Student: The target is an archease domain-containing protein from Chloroflexota: MVRPPAFEELDHTADLALLIRGATLPELFVNAARAMFAQMTDQEPGQPAVKRRVRVTGIDVESLLVAWLNELLFLSETKREVYSGFQIHSLSARELRATVKGGPSAELDLLIKSATFHNLTVEAGPEGFQATVVLDV

The starting nanobody, numbered sequentially along its chain, is: EVQLVESGGGLVQAGGSLGLSCSASGLTDGSIRSGWYRQAPGKQREFVARIRRIGFTYYADTVKGRFTISRDNAKNTVYLQMNSLKPEDTAVYYCSSLGSNFERYWGQGTLVTVSS

Tutor: All structures and binding effects here are computed, not measured, and reflect how a model judges each predicted interface.

Student: Is R33P, in CDR1, expected to increase the binder's affinity for the target?

Tutor: Yes, an increase is expected. The starting design has no reliable placement on the target, and P33 makes no lasting contact, so contacts don't explain the gain. Proline restricts the backbone and may help shape the loop. This variant becomes the incumbent, our best design so far.

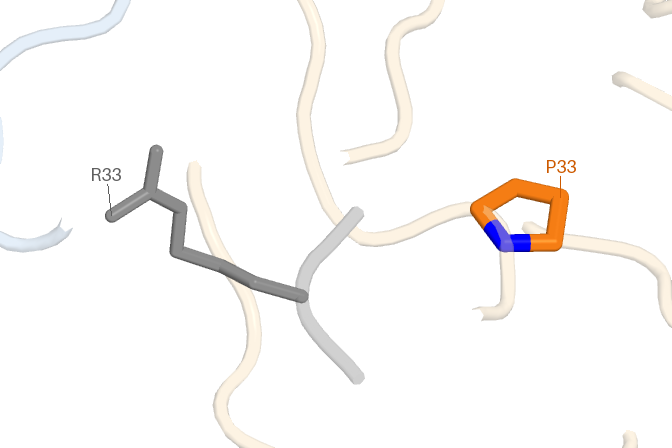
R33P, with the old binder overlaid on the new pose and no target residue near enough to draw; close-ups show old side chains gray, new ones orange and target residues blue. In every panel, a dashed line is a polar contact in that particular model; the text follows the consensus of the predictions, so the two can differ.

Student: With R53Y, in CDR2, is binding tightened or loosened?

Tutor: Loosened, the prediction suggests. R53 rests against target E9 and forms a salt bridge with D11. Tyrosine lies along E9, L10 and D11, with a backbone hydrogen bond to E9, but gives up the charge pairing, which probably matters on this acidic stretch. R53 stays.

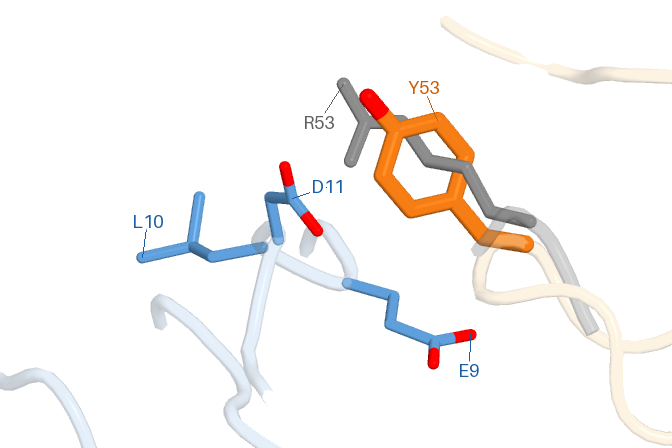
R53Y beside target E9, L10 and D11.

Student: Is the neighbouring R52M variant expected to keep, gain or lose binding?

Tutor: Likely to lose a great deal. R52 pairs with target E9, hydrogen-bonds to the backbone of A14 and D15, and leans on L16. Methionine is long but lacks the charge and hydrogen-bond donors, and the model finds no convincing pose for it.

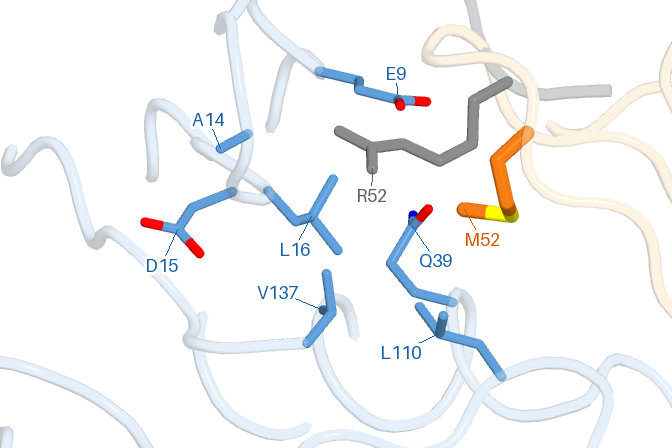
R52M with target residues including E9, A14, D15 and L16.

Student: Suppose R52S were introduced. What would happen to binding?

Tutor: It would probably weaken sharply, again without a dependable pose. Serine can hydrogen-bond, but is presumably too short to span target E9 and the A14–D15 backbone as arginine does.

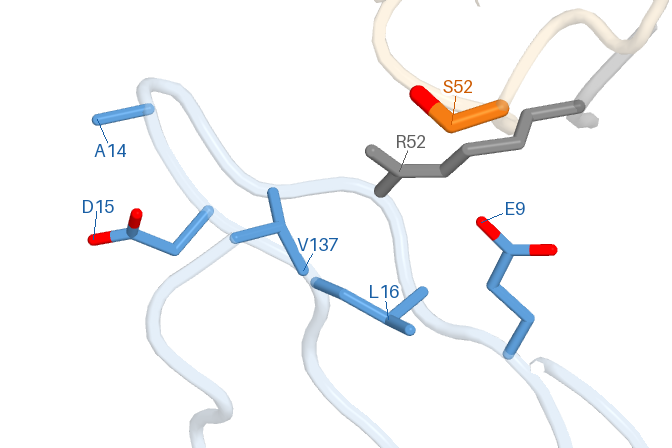
R52S near target E9, A14, D15 and L16.

Student: Say we engineered in R52A. Gain, loss, or no real change?

Tutor: A large predicted loss, and the docking is uncertain. A methyl group offers neither the salt bridge to target E9 nor the backbone hydrogen bonds, which suggests that R52 does much more than fill space.

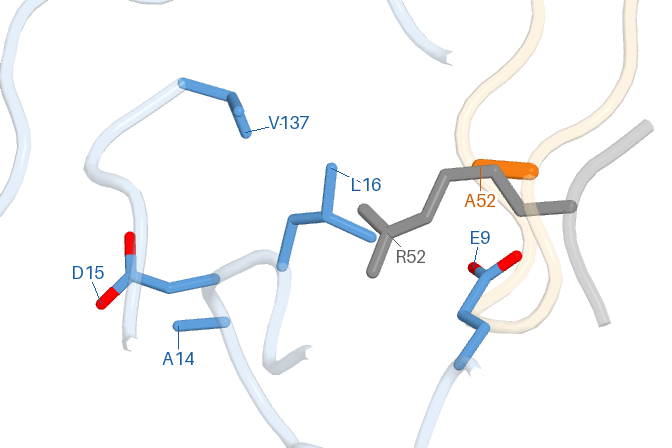
R52A near target E9, A14, D15 and L16.

Student: Would swapping the incumbent for Y58F, also in CDR2, improve our hit?

Tutor: No, a setback is predicted. Both rings sit against target L110, so the contacts leave the decline unexplained. Removing the hydroxyl makes this position less polar, which may be unwelcome.

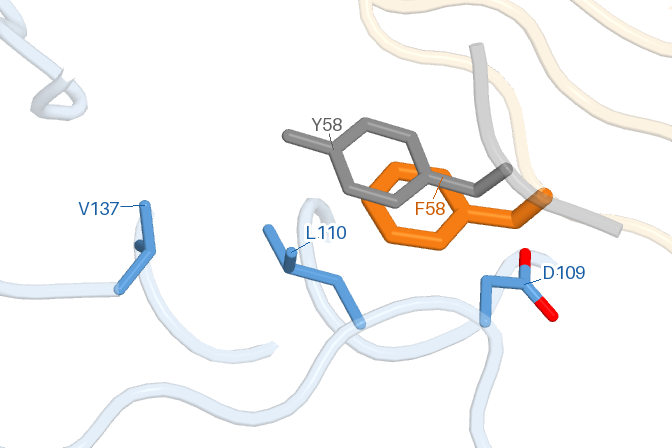
Y58F beside target D109, L110 and V137.

Student: Is F102W, in CDR3, expected to increase affinity?

Tutor: No; a steep decrease is expected. F102 nestles among target A6 and F7 and the helix residues N31, R34 and A35. With tryptophan, no trustworthy pose emerges, perhaps because the double ring is too bulky for that space.

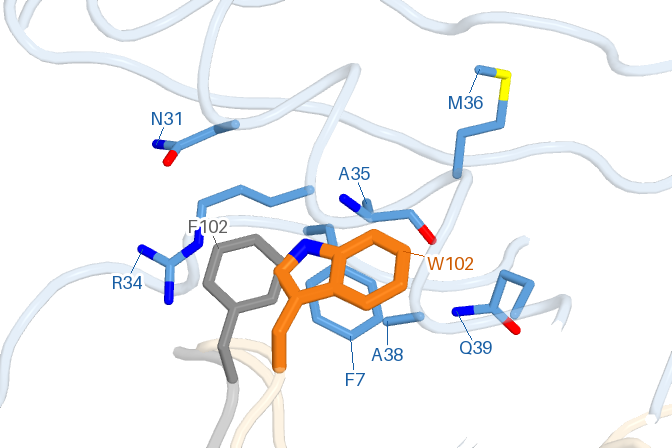
F102W overlaid on the earlier pose, with target residues including F7, N31, R34 and A35.

Student: With R52Q, is binding tightened or loosened?

Tutor: Greatly loosened, by the look of the prediction, and the placement is unreliable. Glutamine has hydrogen-bond donors, but it is shorter than arginine and cannot form the salt bridge to target E9. Polarity alone seems insufficient.

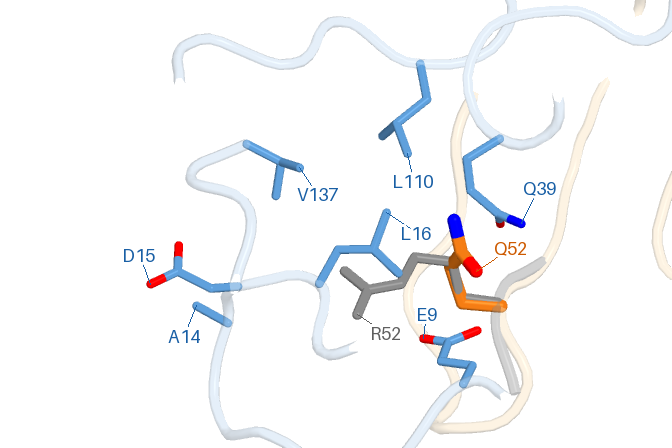
R52Q overlaid on the earlier pose, with target residues including E9, A14, D15 and L16.

Student: Is F56R, in CDR2, expected to keep, gain or lose binding?

Tutor: Likely to gain. F56 rests on target T13 and A14, whereas arginine hydrogen-bonds to the A14 backbone. A flexible, positive side chain may suit this loop, with the acidic D11 and D15 close in sequence. Although binder L98 loses touch with target A38, the replacement joins the incumbent.

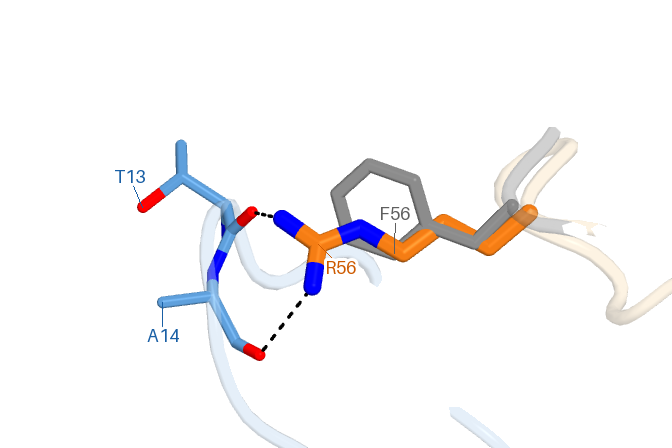
F56R beside target T13 and A14.

Student: Suppose F102L were introduced. What would happen?

Tutor: Binding would probably weaken greatly. Leucine still meets target A6, F7, N31, R34 and A35, and adds a backbone hydrogen bond to R34. However, binder N101 loses its hydrogen bonds to the P4 and A6 backbone, while binder R50 shifts toward Q39 and L98 regains A38. The flat ring may hold CDR3 in a way leucine cannot.

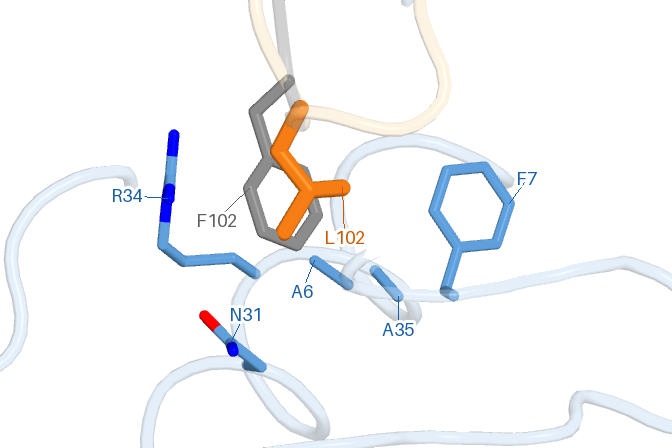
F102L among target A6, F7, N31, R34 and A35.

Student: Say we engineered in F102P. Gain, loss, or no real change?

Tutor: A heavy predicted loss, with no credible pose. Proline probably cannot fill the space between target F7 and the helix, and it may also distort CDR3.

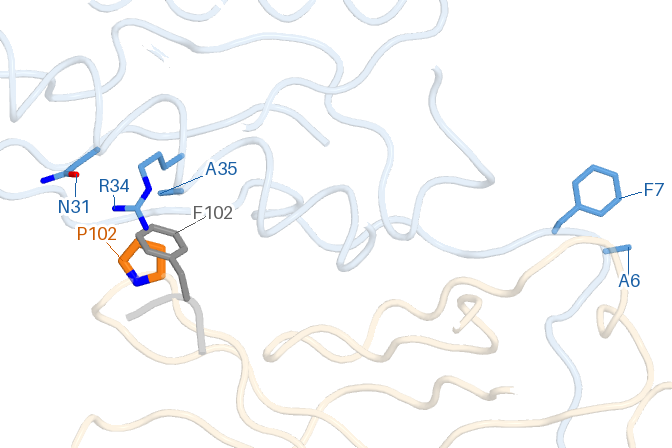
F102P among target A6, F7, N31, R34 and A35.

Student: Would swapping the incumbent for I54L+S96W improve our hit?

Tutor: No, a major setback is predicted, and the pose becomes uncertain. In the incumbent, I54 of CDR2 touches target D11, and S96 of CDR3 hydrogen-bonds to D42. Replacing a small polar partner with tryptophan could be disruptive, but the two replacements come together, so neither can be blamed alone.

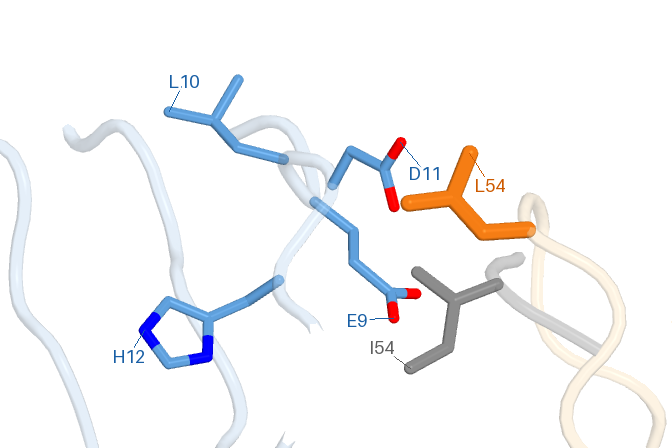
The I54L replacement near target E9, L10, D11 and H12.

Student: Is R56Y expected to increase affinity?

Tutor: No; a decrease is expected. Tyrosine trades arginine's hydrogen bond to the target A14 backbone for one to the T13 backbone, and rests on A14. Binder R50 also loses its salt bridge with D42 while gaining contacts with Q39. Arginine outdoes both rings tried here, so its charge or flexibility may matter more than simply having a hydrogen bond.

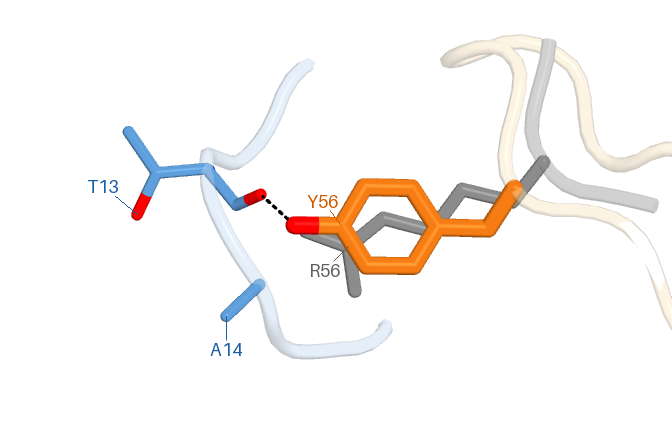
R56Y beside target T13 and A14.

Student: With Y58N+R104K, is binding tightened or loosened?

Tutor: Tightened, according to the prediction. In CDR3, K104 keeps arginine's contacts with target D42, including the hydrogen bond to its backbone, and adds a salt bridge with E44. N58 only grazes D109 and L110, giving up tyrosine's packing on L110.

Elsewhere, binder R45 engages target Q43 and R50 bonds to the A38 backbone, while R52 releases D15 and L16 and R53 loses a backbone bond to E9. The new charge pair is a plausible cause, but neither replacement is tested alone. Both enter the incumbent.

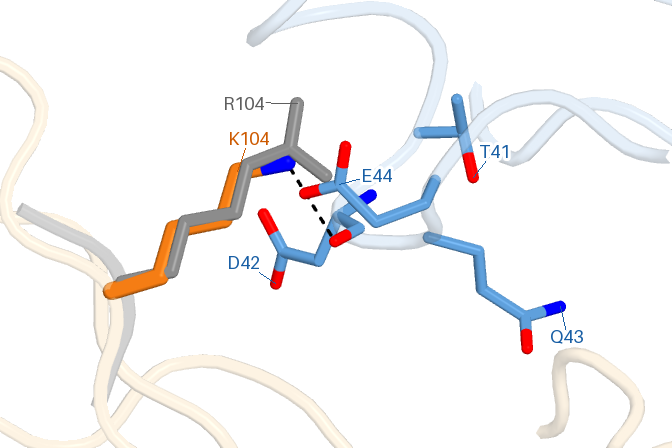
The R104K replacement beside target T41, D42, Q43 and E44.

Student: Is R52Y expected to keep, gain or lose binding?

Tutor: Likely to lose substantially. Tyrosine abandons the salt bridge with target E9, settling against Q39 and L110 and hydrogen-bonding to the Q39 backbone. Binder R53 picks up contacts with E9, but framework Y37 and R45 lose contacts with Q43. Every replacement at 52 removes the positive charge, the likeliest common cause.

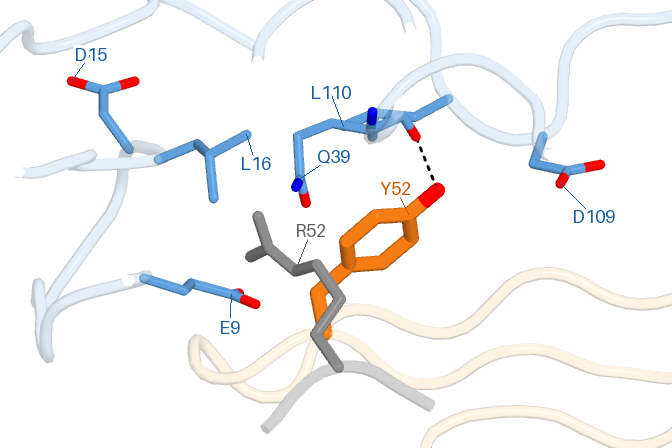
R52Y with target residues including E9, Q39 and L110.

Student: Suppose F102Y were introduced. What would happen?

Tutor: Binding would probably weaken severely, and no firm pose is found. Tyrosine adds only a hydroxyl, but the site formed by target A6, F7 and the helix may lack room or a partner for it.

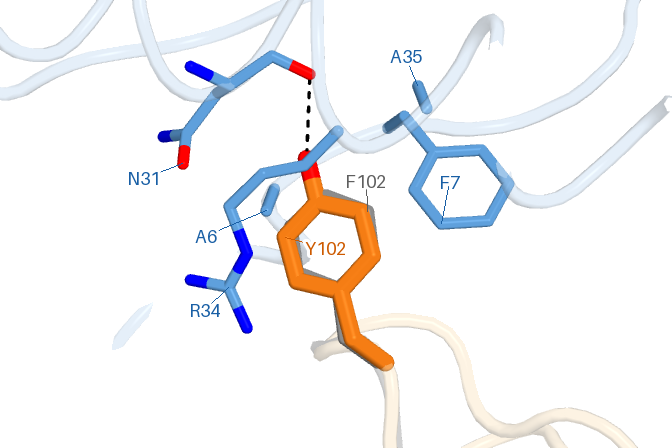
F102Y among target A6, F7, N31, R34 and A35.

Student: Say we engineered in I54F. Gain, loss, or no real change?

Tutor: A predicted gain. In this incumbent I54 touches only target E9, whereas phenylalanine spreads across E9, L10 and D11. Binder R53 also gains a salt bridge with E8, plus packing and a backbone hydrogen bond with E9. The broad ring may seat CDR2 better along this edge, and the replacement is kept.

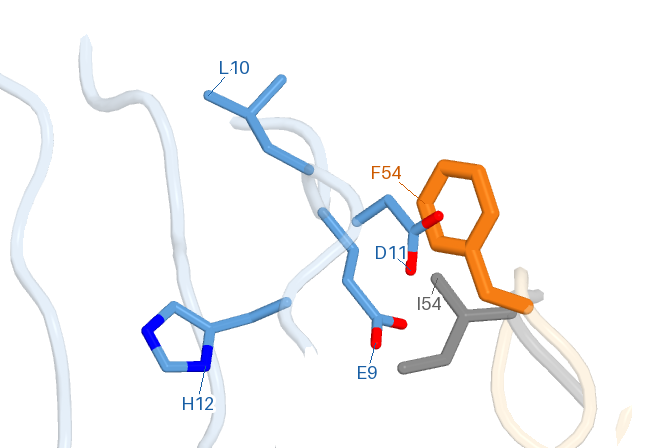
I54F beside target E9, L10, D11 and H12.

Student: Which design comes out best overall?

Tutor: The one carrying R33P+I54F+F56R+Y58N+R104K. It is predicted to bind far better than the start, with a confidently modelled interface: EVQLVESGGGLVQAGGSLGLSCSASGLTDGSIPSGWYRQAPGKQREFVARIRRFGRTNYADTVKGRFTISRDNAKNTVYLQMNSLKPEDTAVYYCSSLGSNFEKYWGQGTLVTVSS

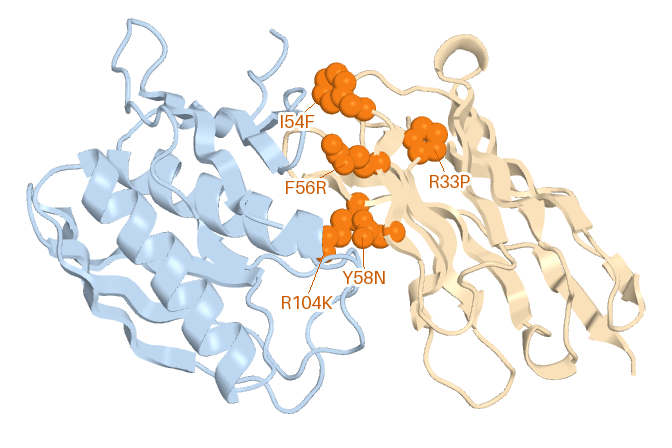
The final complex, with the target pale blue, the binder pale orange and side chains that differ from the start as orange spheres.

Student: What does this target want from a binder?

Tutor: The predictions favor positive side chains facing its acidic patches: binder R52 at target E9, R53 at E8, R50 at D42 and D109, and K104 at E44. They also favor arginine at 56, reaching the backbone of the T13–A14 loop, phenylalanine at 54 along E9 to D11, and proline at 33, whose effect appears indirect.

In CDR3, the preference is for phenylalanine at 102, between target F7 and the helix, with binder S100 and N101 hydrogen-bonding to the target's N-terminal backbone. Binder Y37 and S96 supply hydrogen bonds around target D42, though neither is tested alone.

The predictions argue most strongly against replacing R52 or F102: uncharged residues fare badly at 52, as do larger, smaller and more polar ones at 102. They also disfavor tyrosine at 53, aromatic rings at 56, phenylalanine at 58 and the I54L+S96W combination, even where the new side chain still touches the target.